Antibody Fv variants against a Flavobacteriaceae carboxypeptidase regulatory-like domain-containing protein

The chemical problem at this site was how to grip a surface made mostly of loops. The target, a carboxypeptidase regulatory-like domain-containing protein from Flavobacteriaceae, presented exposed backbone groups among hydrophobic and charged side chains. A binder for such a surface has to cover the greasy parts while replacing the hydrogen bonds to water that it displaces.

Target sequence: MMKKLILLLCLALVSCDFNDGSNDDDLVCTAQFVYGLVVTVKDASTGEDLEGVTITAIDGEYEETLMESGPGPVVYLGAGERPGNYTLTIQKEGFQTIVSTFINVTADVCHVVPQELSFNLQPN

Starting Fv: VH: QVQLVQSGAEVKKPGASVKVSCKASGYTLTYDPIHWVRQAPGQGLEWMGYIHSGKGSKSYHQNFKDRVTMTRDTSISTAYMELSRLRSDDTAVYYCARFSPEDSGGYGMDIWGQGTTVTVSS VL: DIVMSQSPSSLSASVGDRVTITCKSSQSLDDYFLFSTNLAWYQQKPGKSPKLLIYWASRRASGVPDRFSGSGSGTDFTLTISSLQPEDFATYYCQQSYDTITFGQGTKLEIK

Predicted structure:
């Protein structure tokens, strides 16, 4: 059961069944709130996951700061049910800043499709 | 200040339909999922479904699937819930609620409308 | 639907008491991919809309006093109020959002 969300919530989205020519009345979408941006950040020198990272996502005039998950292993979450074309700025004191390329978050008929990303921050 | 403001109370006869509006105030309804939850007198909360503002996708609870229609008009920041073939046991307070993706981490309905009382009686 | 069972259905308590309300789900609500749990708690006073207290099983929503705390994972969850205040007498609901939305039946907390 672990980590099955990674591949599109196939059970929950029923998108495979939707593409089999089922009519829209048979479609069942989950009510789960799905994040389009799922980001991990590591220390490039140690390989350890980094907490306390500030990640800003921008899509034109839209801007948000990604939310740090936890407890335990840390991921940064954003673009909740919001498709768009994002750039990320990834910052932590003591590390060199990363600015990403464009990240396209799309949606299927039910939810955004999560983009899983990993960044390695270089210590100053 | 962000609010969801719902239309006023309705009295309906069995077999009629009701359409409840839910207007976003203090922000523009664009991408937020809007959920609809009802509460019969003295009873608990019952989820009816949601409309996802991005692609307009909808998910209805199976108890309402054949009687409910949820729509939105983003030009006026308003979501709608229409329930048809009303019965006396549809008498309830109907709430709209937003999942907040932006300020609290998004796993709760952090903003609720004030509720719309729908009374179904002969 | 995932069934959410709250316990107790009602209780009476005094100002200053420590109160615990439990909620059990018919399947795990953990999201191992996001390291989170799809469980929330709400407070509702008569004639008012529900108010979000706790999300991800244990995180307090903005503006919620720290006497409210949530704990648990998997299928077993607890809301604790460490020292009841007069304004805490209300009905409390747990809610899952793993695949649909399901609420517990509610716990009515009354003053005694």
């Amino acid at each position: 059961m672990m980590k099955k969300l990674i591949l599109l919530l196939c059970l929950a989205l029923v998108s495979c069944d939707f593409n089999d020519g089922s009519n829209d009345d048979d479609l069942v979408c989950t009510a789960q709130f799905v994040y389009g941006l799922v980001v991990t950040v590591k220390d490039a020198s140690t390989g350890e996951d980094l907490e306390g990272v500030t990640i800003t996502a921008i899509d034109g005039e839209y801007e948000e700061t990604l939310m740090e998950s936890g407890p335990g292993p840390v991921v940064y979450l954003g673009a909740g049910e919001r498709p768009g074309n994002y750039t990320l700025t990834i910052q932590k004191e003591g590390f060199q800043t990363i600015v990403s390329t464009f990240i396209n978050v799309t949606a299927d008929v039910c939810h955004v499709v999560p983009q899983e990303l990993s960044f390695n921050l270089q210590p100053n | 200040q962000v609010q969801l403001v719902q239309s006023g109370a309705e009295v309906k006869k069995p077999g009629a339909s009701v359409k409840v509006s839910c207007k976003a105030s203090g922000y523009t309804l664009t991408y937020d999922p809007i959920h609809w939850v009802r509460q019969a007198p003295g009873q608990g909360l019952e989820w009816m479904g949601y409309i996802h503002s991005g692609k307009g996708s909808k998910s209805y609870h199976q108890n309402f699937k054949d009687r409910v229609t949820m729509t939105r008009d983003t030009s006026i920041s308003t979501a709608y819930m229409e329930l048809s073939r009303l019965r006396s046991d549809d008498t309830a307070v109907y709430y709209c609620a937003r999942f907040s993706p932006e300020d609290s981490g998004g796993y709760g309905m952090d903003i609720w409308g004030q509720g719309t009382t729908v009374t179904v009686s002969s | 639907d995932i069934v959410m069972s709250q316990s107790p259905s009602s209780l009476s308590a005094s100002v200053g008491d420590r109160v615990t309300i439990t909620c059990k789900s018919s399947q795990s609500l953990d999201d191992y991919f996001l390291f989170s749990t799809n469980l929330a708690w709400y407070q509702q006073k008569p004639g008012k809309s529900p108010k979000l207290l706790i999300y991800w099983a244990s995180r307090r929503a903005s503006g919620v006093p720290d006497r409210f705390s949530g704990s648990g994972s998997g299928t077993d969850f607890t809301l604790t109020i460490s020292s009841l205040q007069p304004e805490d007498f209300a009905t409390y609901y747990c809610q899952q959002s793993y695949d649909t939305i399901t609420f517990g039946q509610g716990t009515k907390l009354e003053i005694k």

Every structure here was predicted, and every effect rests on a computed assessment of the interface, with nothing measured. Numbering runs sequentially along each chain and follows no antibody scheme. Binder residues are labelled heavy or light, and "the template" means the best design so far.

1. Heavy Tyr107Phe removed the hydroxyl from a CDR-H3 ring that lay against target Phe33 and Tyr35. Predicted binding by this design resembled that of the template, which was kept. The phenylalanine touched target Tyr35 and Met67, so the hydroxyl seemed to contribute little.

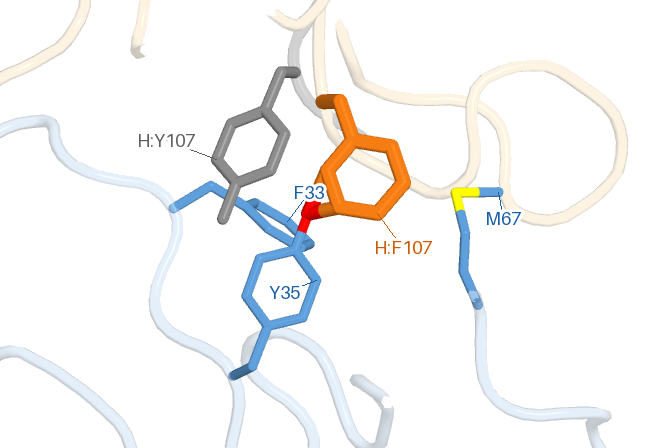
Heavy Tyr107Phe, with the old side chain in gray, the new one in orange and target Phe33, Tyr35 and Met67 in blue. The close-ups each come from a single predicted structure, whose polar contacts are dashed; some don't hold up in repeat predictions, and the text doesn't count them.

2. Light Phe35Ile and light Trp56Leu replaced two aromatics with aliphatic side chains. The phenylalanine in CDR-L1 had rested on target Pro73 and Val75, and the tryptophan in CDR-L2 on target Ser69 and Leu77. Carrying both edits, the binder was predicted to bind worse than the template, and they were dropped. No reliable pose emerged, so the contacts could not explain the loss, and neither edit could be blamed alone.

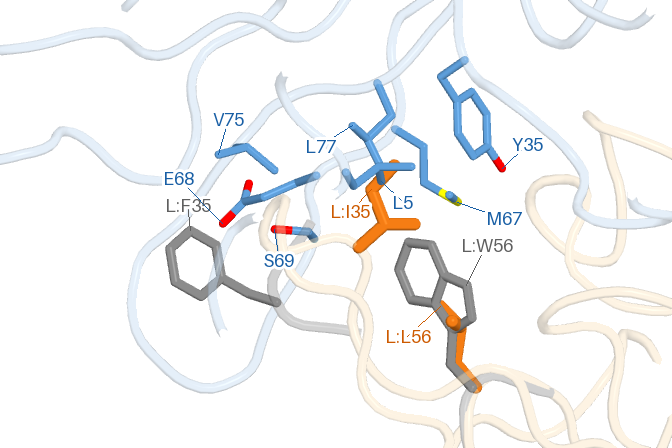
Light Phe35Ile and Trp56Leu laid onto the template's pose, near target Tyr35, Met67, Ser69, Val75 and Leu77.

3. Light Phe33Tyr added a hydroxyl to a CDR-L1 ring that contacted target Val38 and Glu116. In the model, the edit rendered the binder no more or less sticky, and the template stayed. The tyrosine hydrogen-bonded to target Glu116 but left Val38, perhaps an even trade.

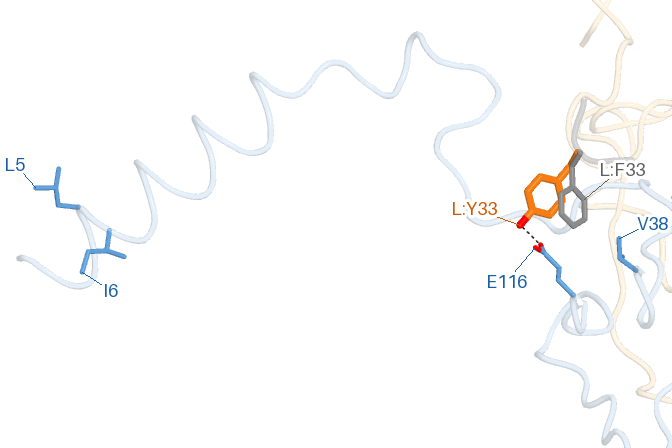
Light Phe33Tyr with target Leu5, Ile6, Val38 and Glu116.

4. Heavy Lys55Leu in CDR-H2 came with light Tyr98Gly in CDR-L3. The lysine had only grazed target Ala107 and Asp108, and the tyrosine had hardly reached target Gln32. When the pair was introduced, predicted binding improved greatly, and this design became the template. The leucine settled against target Ala107 and His111, while the glycine made main-chain hydrogen bonds with target Ala31 and Gln32. Elsewhere, the heavy Gly106 backbone gained a bond to target Tyr35, heavy Tyr107 came off that residue, and heavy Ser57 lost its bond to target Val109. Better hydrophobic packing and a closer backbone approach were both plausible causes, but neither edit was tested alone.

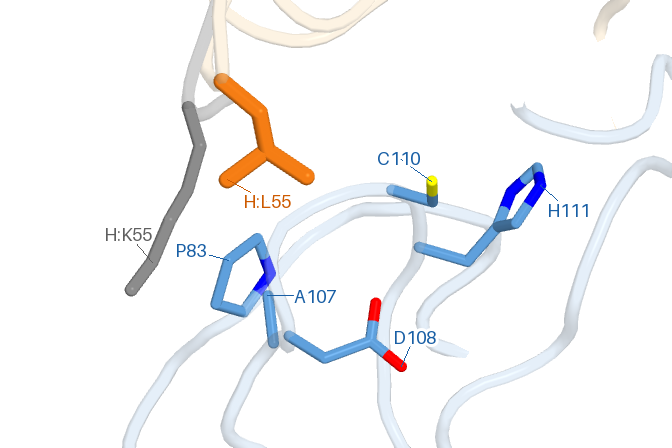
Heavy Lys55Leu among target Pro83, Ala107, Asp108, Cys110 and His111.

5. Heavy Tyr31Lys put a flexible cation in place of a CDR-H1 ring that covered target Arg82 and Pro83. With this edit the complex was expected to form less readily, so it was not kept. The lysine touched only target Arg82. Heavy Gly105 and Gly106 lost their backbone bonds to target Tyr35, although heavy Tyr107 gained packing. Losing the ring against proline and placing a positive charge beside arginine probably both hurt.

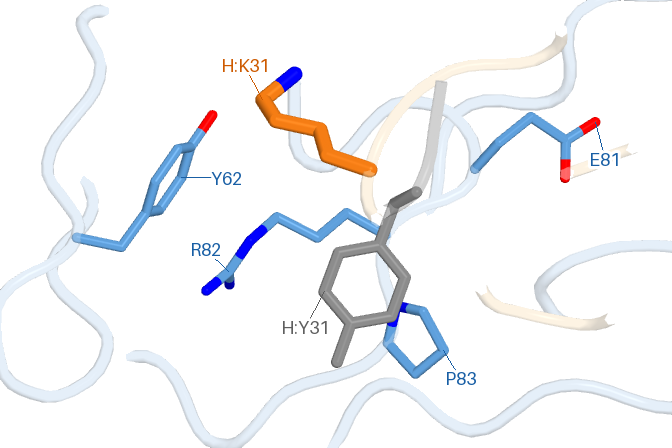
Heavy Tyr31Lys beside target Tyr62, Glu81, Arg82 and Pro83.

6. Light Trp56Tyr shrank the aromatic that sat on target Ser69 and Leu77. Computed binding by this design trailed that of the template, and the tryptophan stayed. The tyrosine contacted target Met67 instead, which suggested that the broader indole was needed to reach the original patch. That reading also fitted design 2.

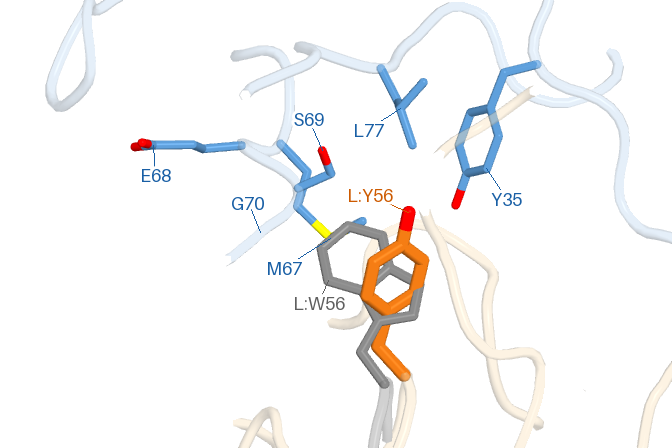
Light Trp56Tyr with target Tyr35, Met67, Ser69 and Leu77.

7. Heavy His52Lys changed a CDR-H2 residue that lay against target Glu81 and hydrogen-bonded to its backbone. Carrying the lysine, the binder was predicted to bind worse than the template, and the edit was set aside. The new contacts looked attractive: a salt bridge with target Glu81 and hydrogen bonds to target His111 and the Cys110 backbone. However, the histidine's backbone bond was gone, heavy Leu55 left target His111, and heavy Ser57 lost its hold on target Cys110. The lysine apparently gained its partners at its neighbours' expense.

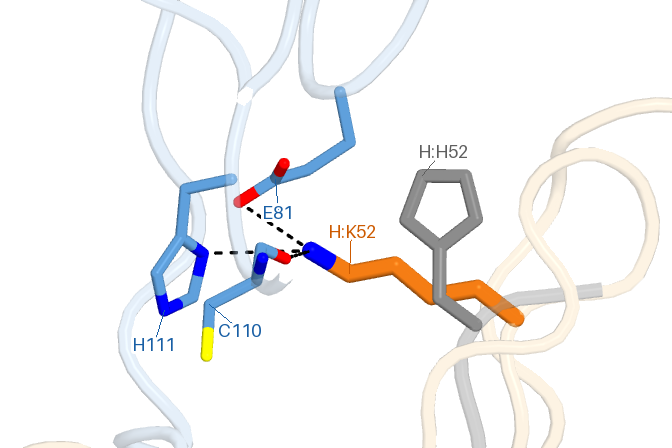
Heavy His52Lys with target Glu81, Cys110 and His111.

8. Light Tyr55Val shortened a framework residue that touched target Met67. The edit left the modelled binder about as sticky as before, and the template was unchanged. The valine had no consistent target contact, while light Asp99 picked up target Thr30 and heavy Gly105 lost its bond to target Tyr35. The tyrosine's contact seemed either minor or easily offset.

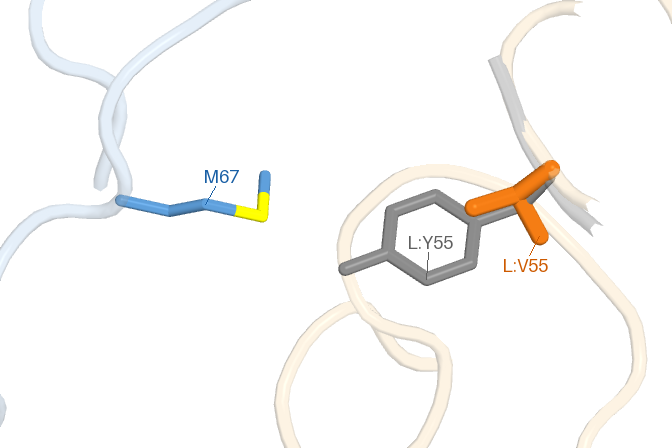
Light Tyr55Val next to target Met67.

9. Heavy Ser57Thr added a methyl to a CDR-H2 serine that nestled against target Cys110 and hydrogen-bonded to its backbone. When it was introduced, predicted binding declined, so serine was retained. The threonine bonded to the target Val109 backbone instead and leaned on Cys29. Heavy Leu55 lost target His111 and heavy Gly105 lost its bond to target Tyr35, though light Phe33 gained target Pro114. The branched side chain probably fitted this spot poorly and shifted its surroundings.

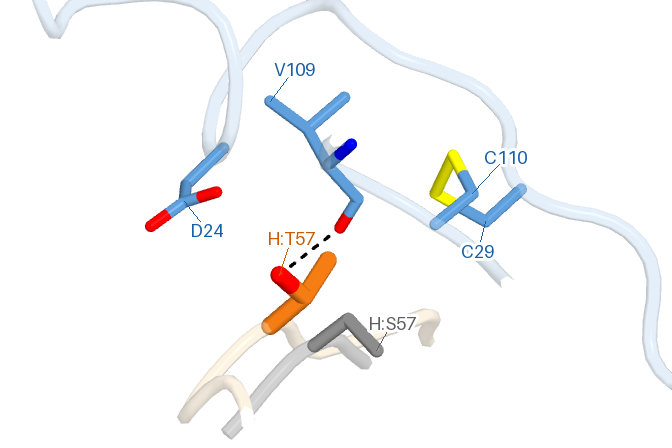
Heavy Ser57Thr near target Asp24, Cys29, Val109 and Cys110.

10. Heavy Tyr107Met was paired with light Ile101Val in CDR-L3. In this template the tyrosine only brushed target Phe33, while the isoleucine sat against target Ala31. After both edits the complex was expected to form about as readily, and neither was carried forward. The methionine found no lasting partner and the valine just skimmed target Ala31, so the original contacts appeared to matter little in this setting.

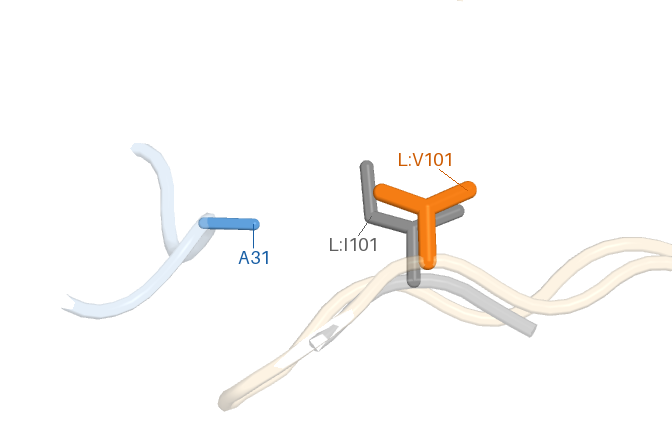
Light Ile101Val beside target Ala31.

11. Light Phe35Gly removed the CDR-L1 side chain that rested on target Pro73 and Val75. Predicted binding by this design surpassed that of the template, which it replaced. The glycine formed a main-chain hydrogen bond with target Gly70, heavy Tyr107 regained target Tyr35, and light Asp99 met target Thr30. Glycine's small size and conformational freedom likely let the two backbones meet, an advantage that the isoleucine of design 2 would not have offered.

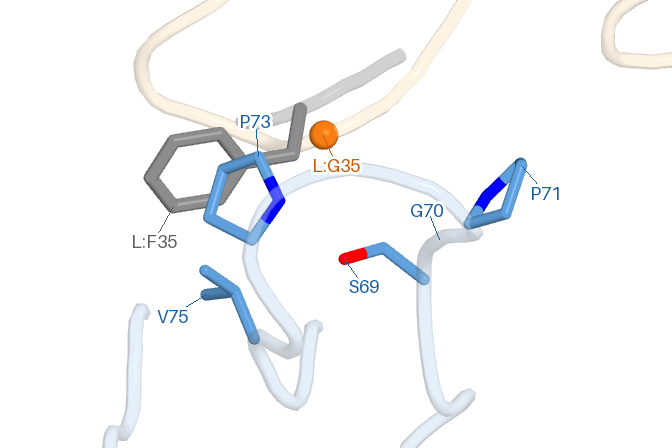
Light Phe35Gly with target Ser69, Gly70, Pro71, Pro73 and Val75.

12. Light Ser36Ile enlarged the next CDR-L1 residue, which had made no consistent contact with the target. Carrying the isoleucine, the binder was predicted to bind better, and it became the template. The new side chain pressed against target Tyr35 and Leu77, and heavy Ser59 gained contact with target Thr30. The benefit probably came from covering more of a hydrophobic patch already touched by light Leu34.

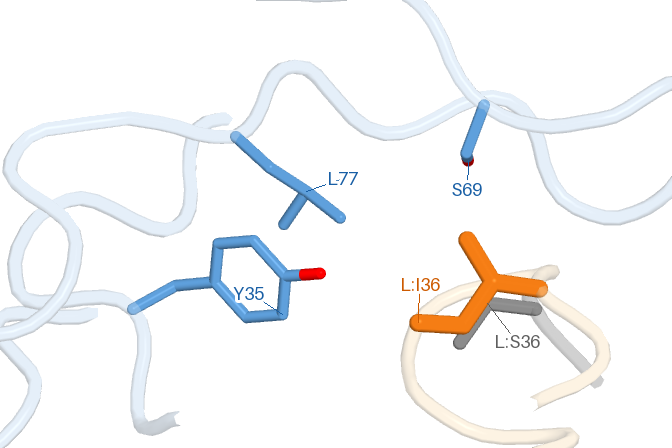
Light Ser36Ile with target Tyr35, Ser69 and Leu77.

13. Heavy Phe99Lys and heavy Ser104Gly both altered CDR-H3. The phenylalanine had contacted target Phe33, and the serine had no regular target partner. In the model, the pair made the binder neither stickier nor less sticky, and the template stood. The lysine still lay against target Phe33, perhaps using its methylenes in place of the ring, while the glycine remained unengaged.

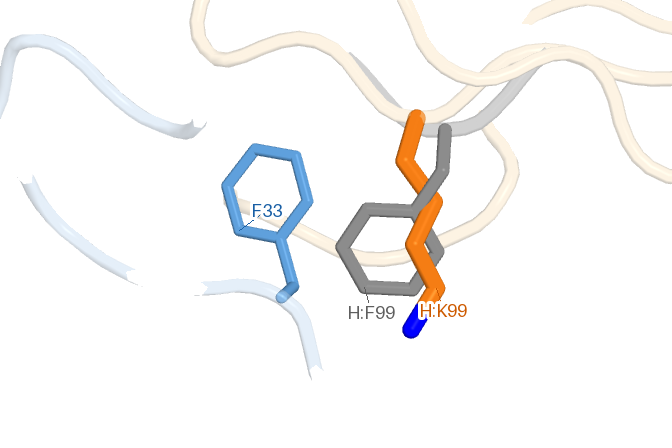
Heavy Phe99Lys beside target Phe33.

14. Heavy Gly105Met added a side chain at a CDR-H3 position that by then had no stable contact with the target. When it was introduced, computed binding held steady, and the glycine was kept. The methionine found no partner either, so its hydrophobic bulk presumably buried nothing useful.

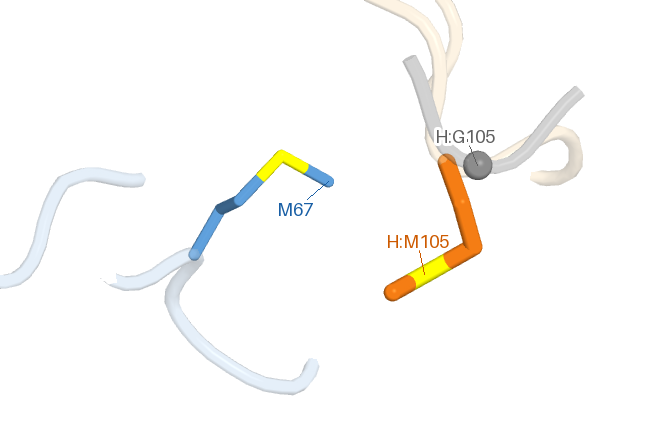
Heavy Gly105Met shown with target Met67.

15. Light Phe33Arg placed a cation where the ring met target Val38 and Glu116. With this edit the complex was expected to form as readily as before, and the template stayed. The arginine made no salt bridge to target Glu116 and only grazed Pro73 and Val75. Together with design 3, this suggested a tolerant position.

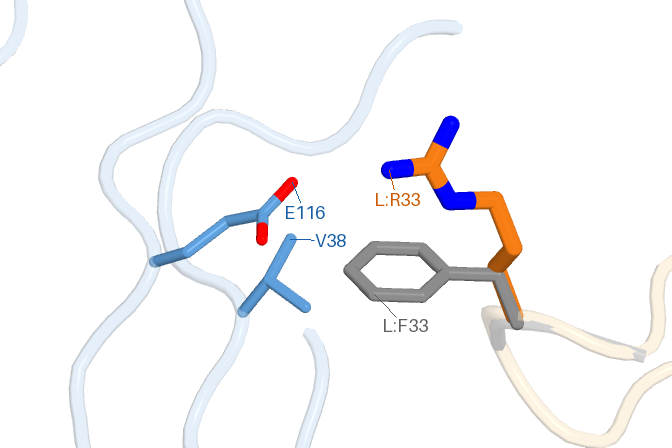
Light Phe33Arg with target Val38 and Glu116.

16. Heavy Tyr50Phe removed a CDR-H2 hydroxyl that bonded to the target Thr30 backbone, from a ring lying on target Thr30 and Ala31. Predicted binding resembled that of the template, and the edit was not adopted. The ring kept both contacts, although the hydrogen bond vanished and heavy Ser59 came off target Thr30. That bond was perhaps worth little more than the bonds to water it replaced.

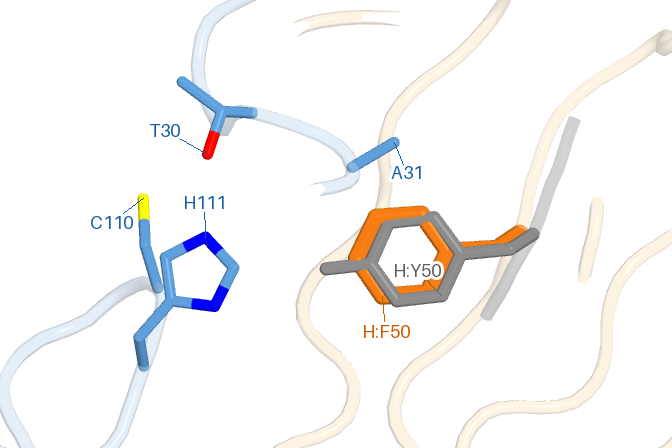
Heavy Tyr50Phe with target Thr30, Ala31, Cys110 and His111.

The best overall was design 12, which carried heavy Lys55Leu with light Phe35Gly, Ser36Ile and Tyr98Gly. It was predicted to bind far better than the start, and its interface was modelled with confidence.

Final Fv: VH: QVQLVQSGAEVKKPGASVKVSCKASGYTLTYDPIHWVRQAPGQGLEWMGYIHSGLGSKSYHQNFKDRVTMTRDTSISTAYMELSRLRSDDTAVYYCARFSPEDSGGYGMDIWGQGTTVTVSS VL: DIVMSQSPSSLSASVGDRVTITCKSSQSLDDYFLGITNLAWYQQKPGKSPKLLIYWASRRASGVPDRFSGSGSGTDFTLTISSLQPEDFATYYCQQSGDTITFGQGTKLEIK

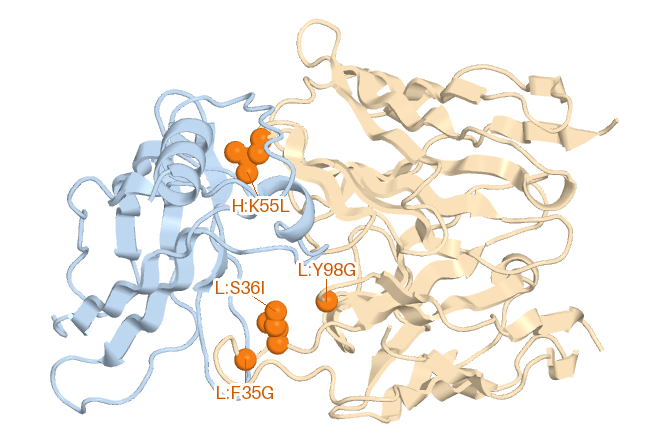
The whole final complex, with the target in pale blue, the binder in pale orange and the side chains that differ from the start as orange spheres.

For this target, the predictions favored close backbone pairing with its loops and hydrophobic cover over its Tyr35 and Leu77. Glycine at light 35 paired with target Gly70, and light Gly98 and Asp99 paired with target Gln32 and Ala31. Light Leu34, Ile36 and the large ring of Trp56 supplied the cover, while light Arg59, never varied, bonded to the backbone of target Glu68 and Ser69.

On the heavy chain, the predictions favored an aromatic at 31 over target Arg82 and Pro83, histidine at 52 against target Glu81, and a small serine at 57 against target Cys110. Leucine at heavy 55 sat on target Ala107 and His111, though its benefit was seen only together with light Gly98. Light 33, 55 and 101 and heavy 50, 99, 104, 105 and 107 tolerated the substitutions tried. The edits to avoid, as modelled, were lysine at heavy 31 or 52, threonine at heavy 57 and a smaller side chain at light 56. A new salt bridge or hydrogen bond did not by itself raise predicted binding, so each should be weighed against the contacts it displaces.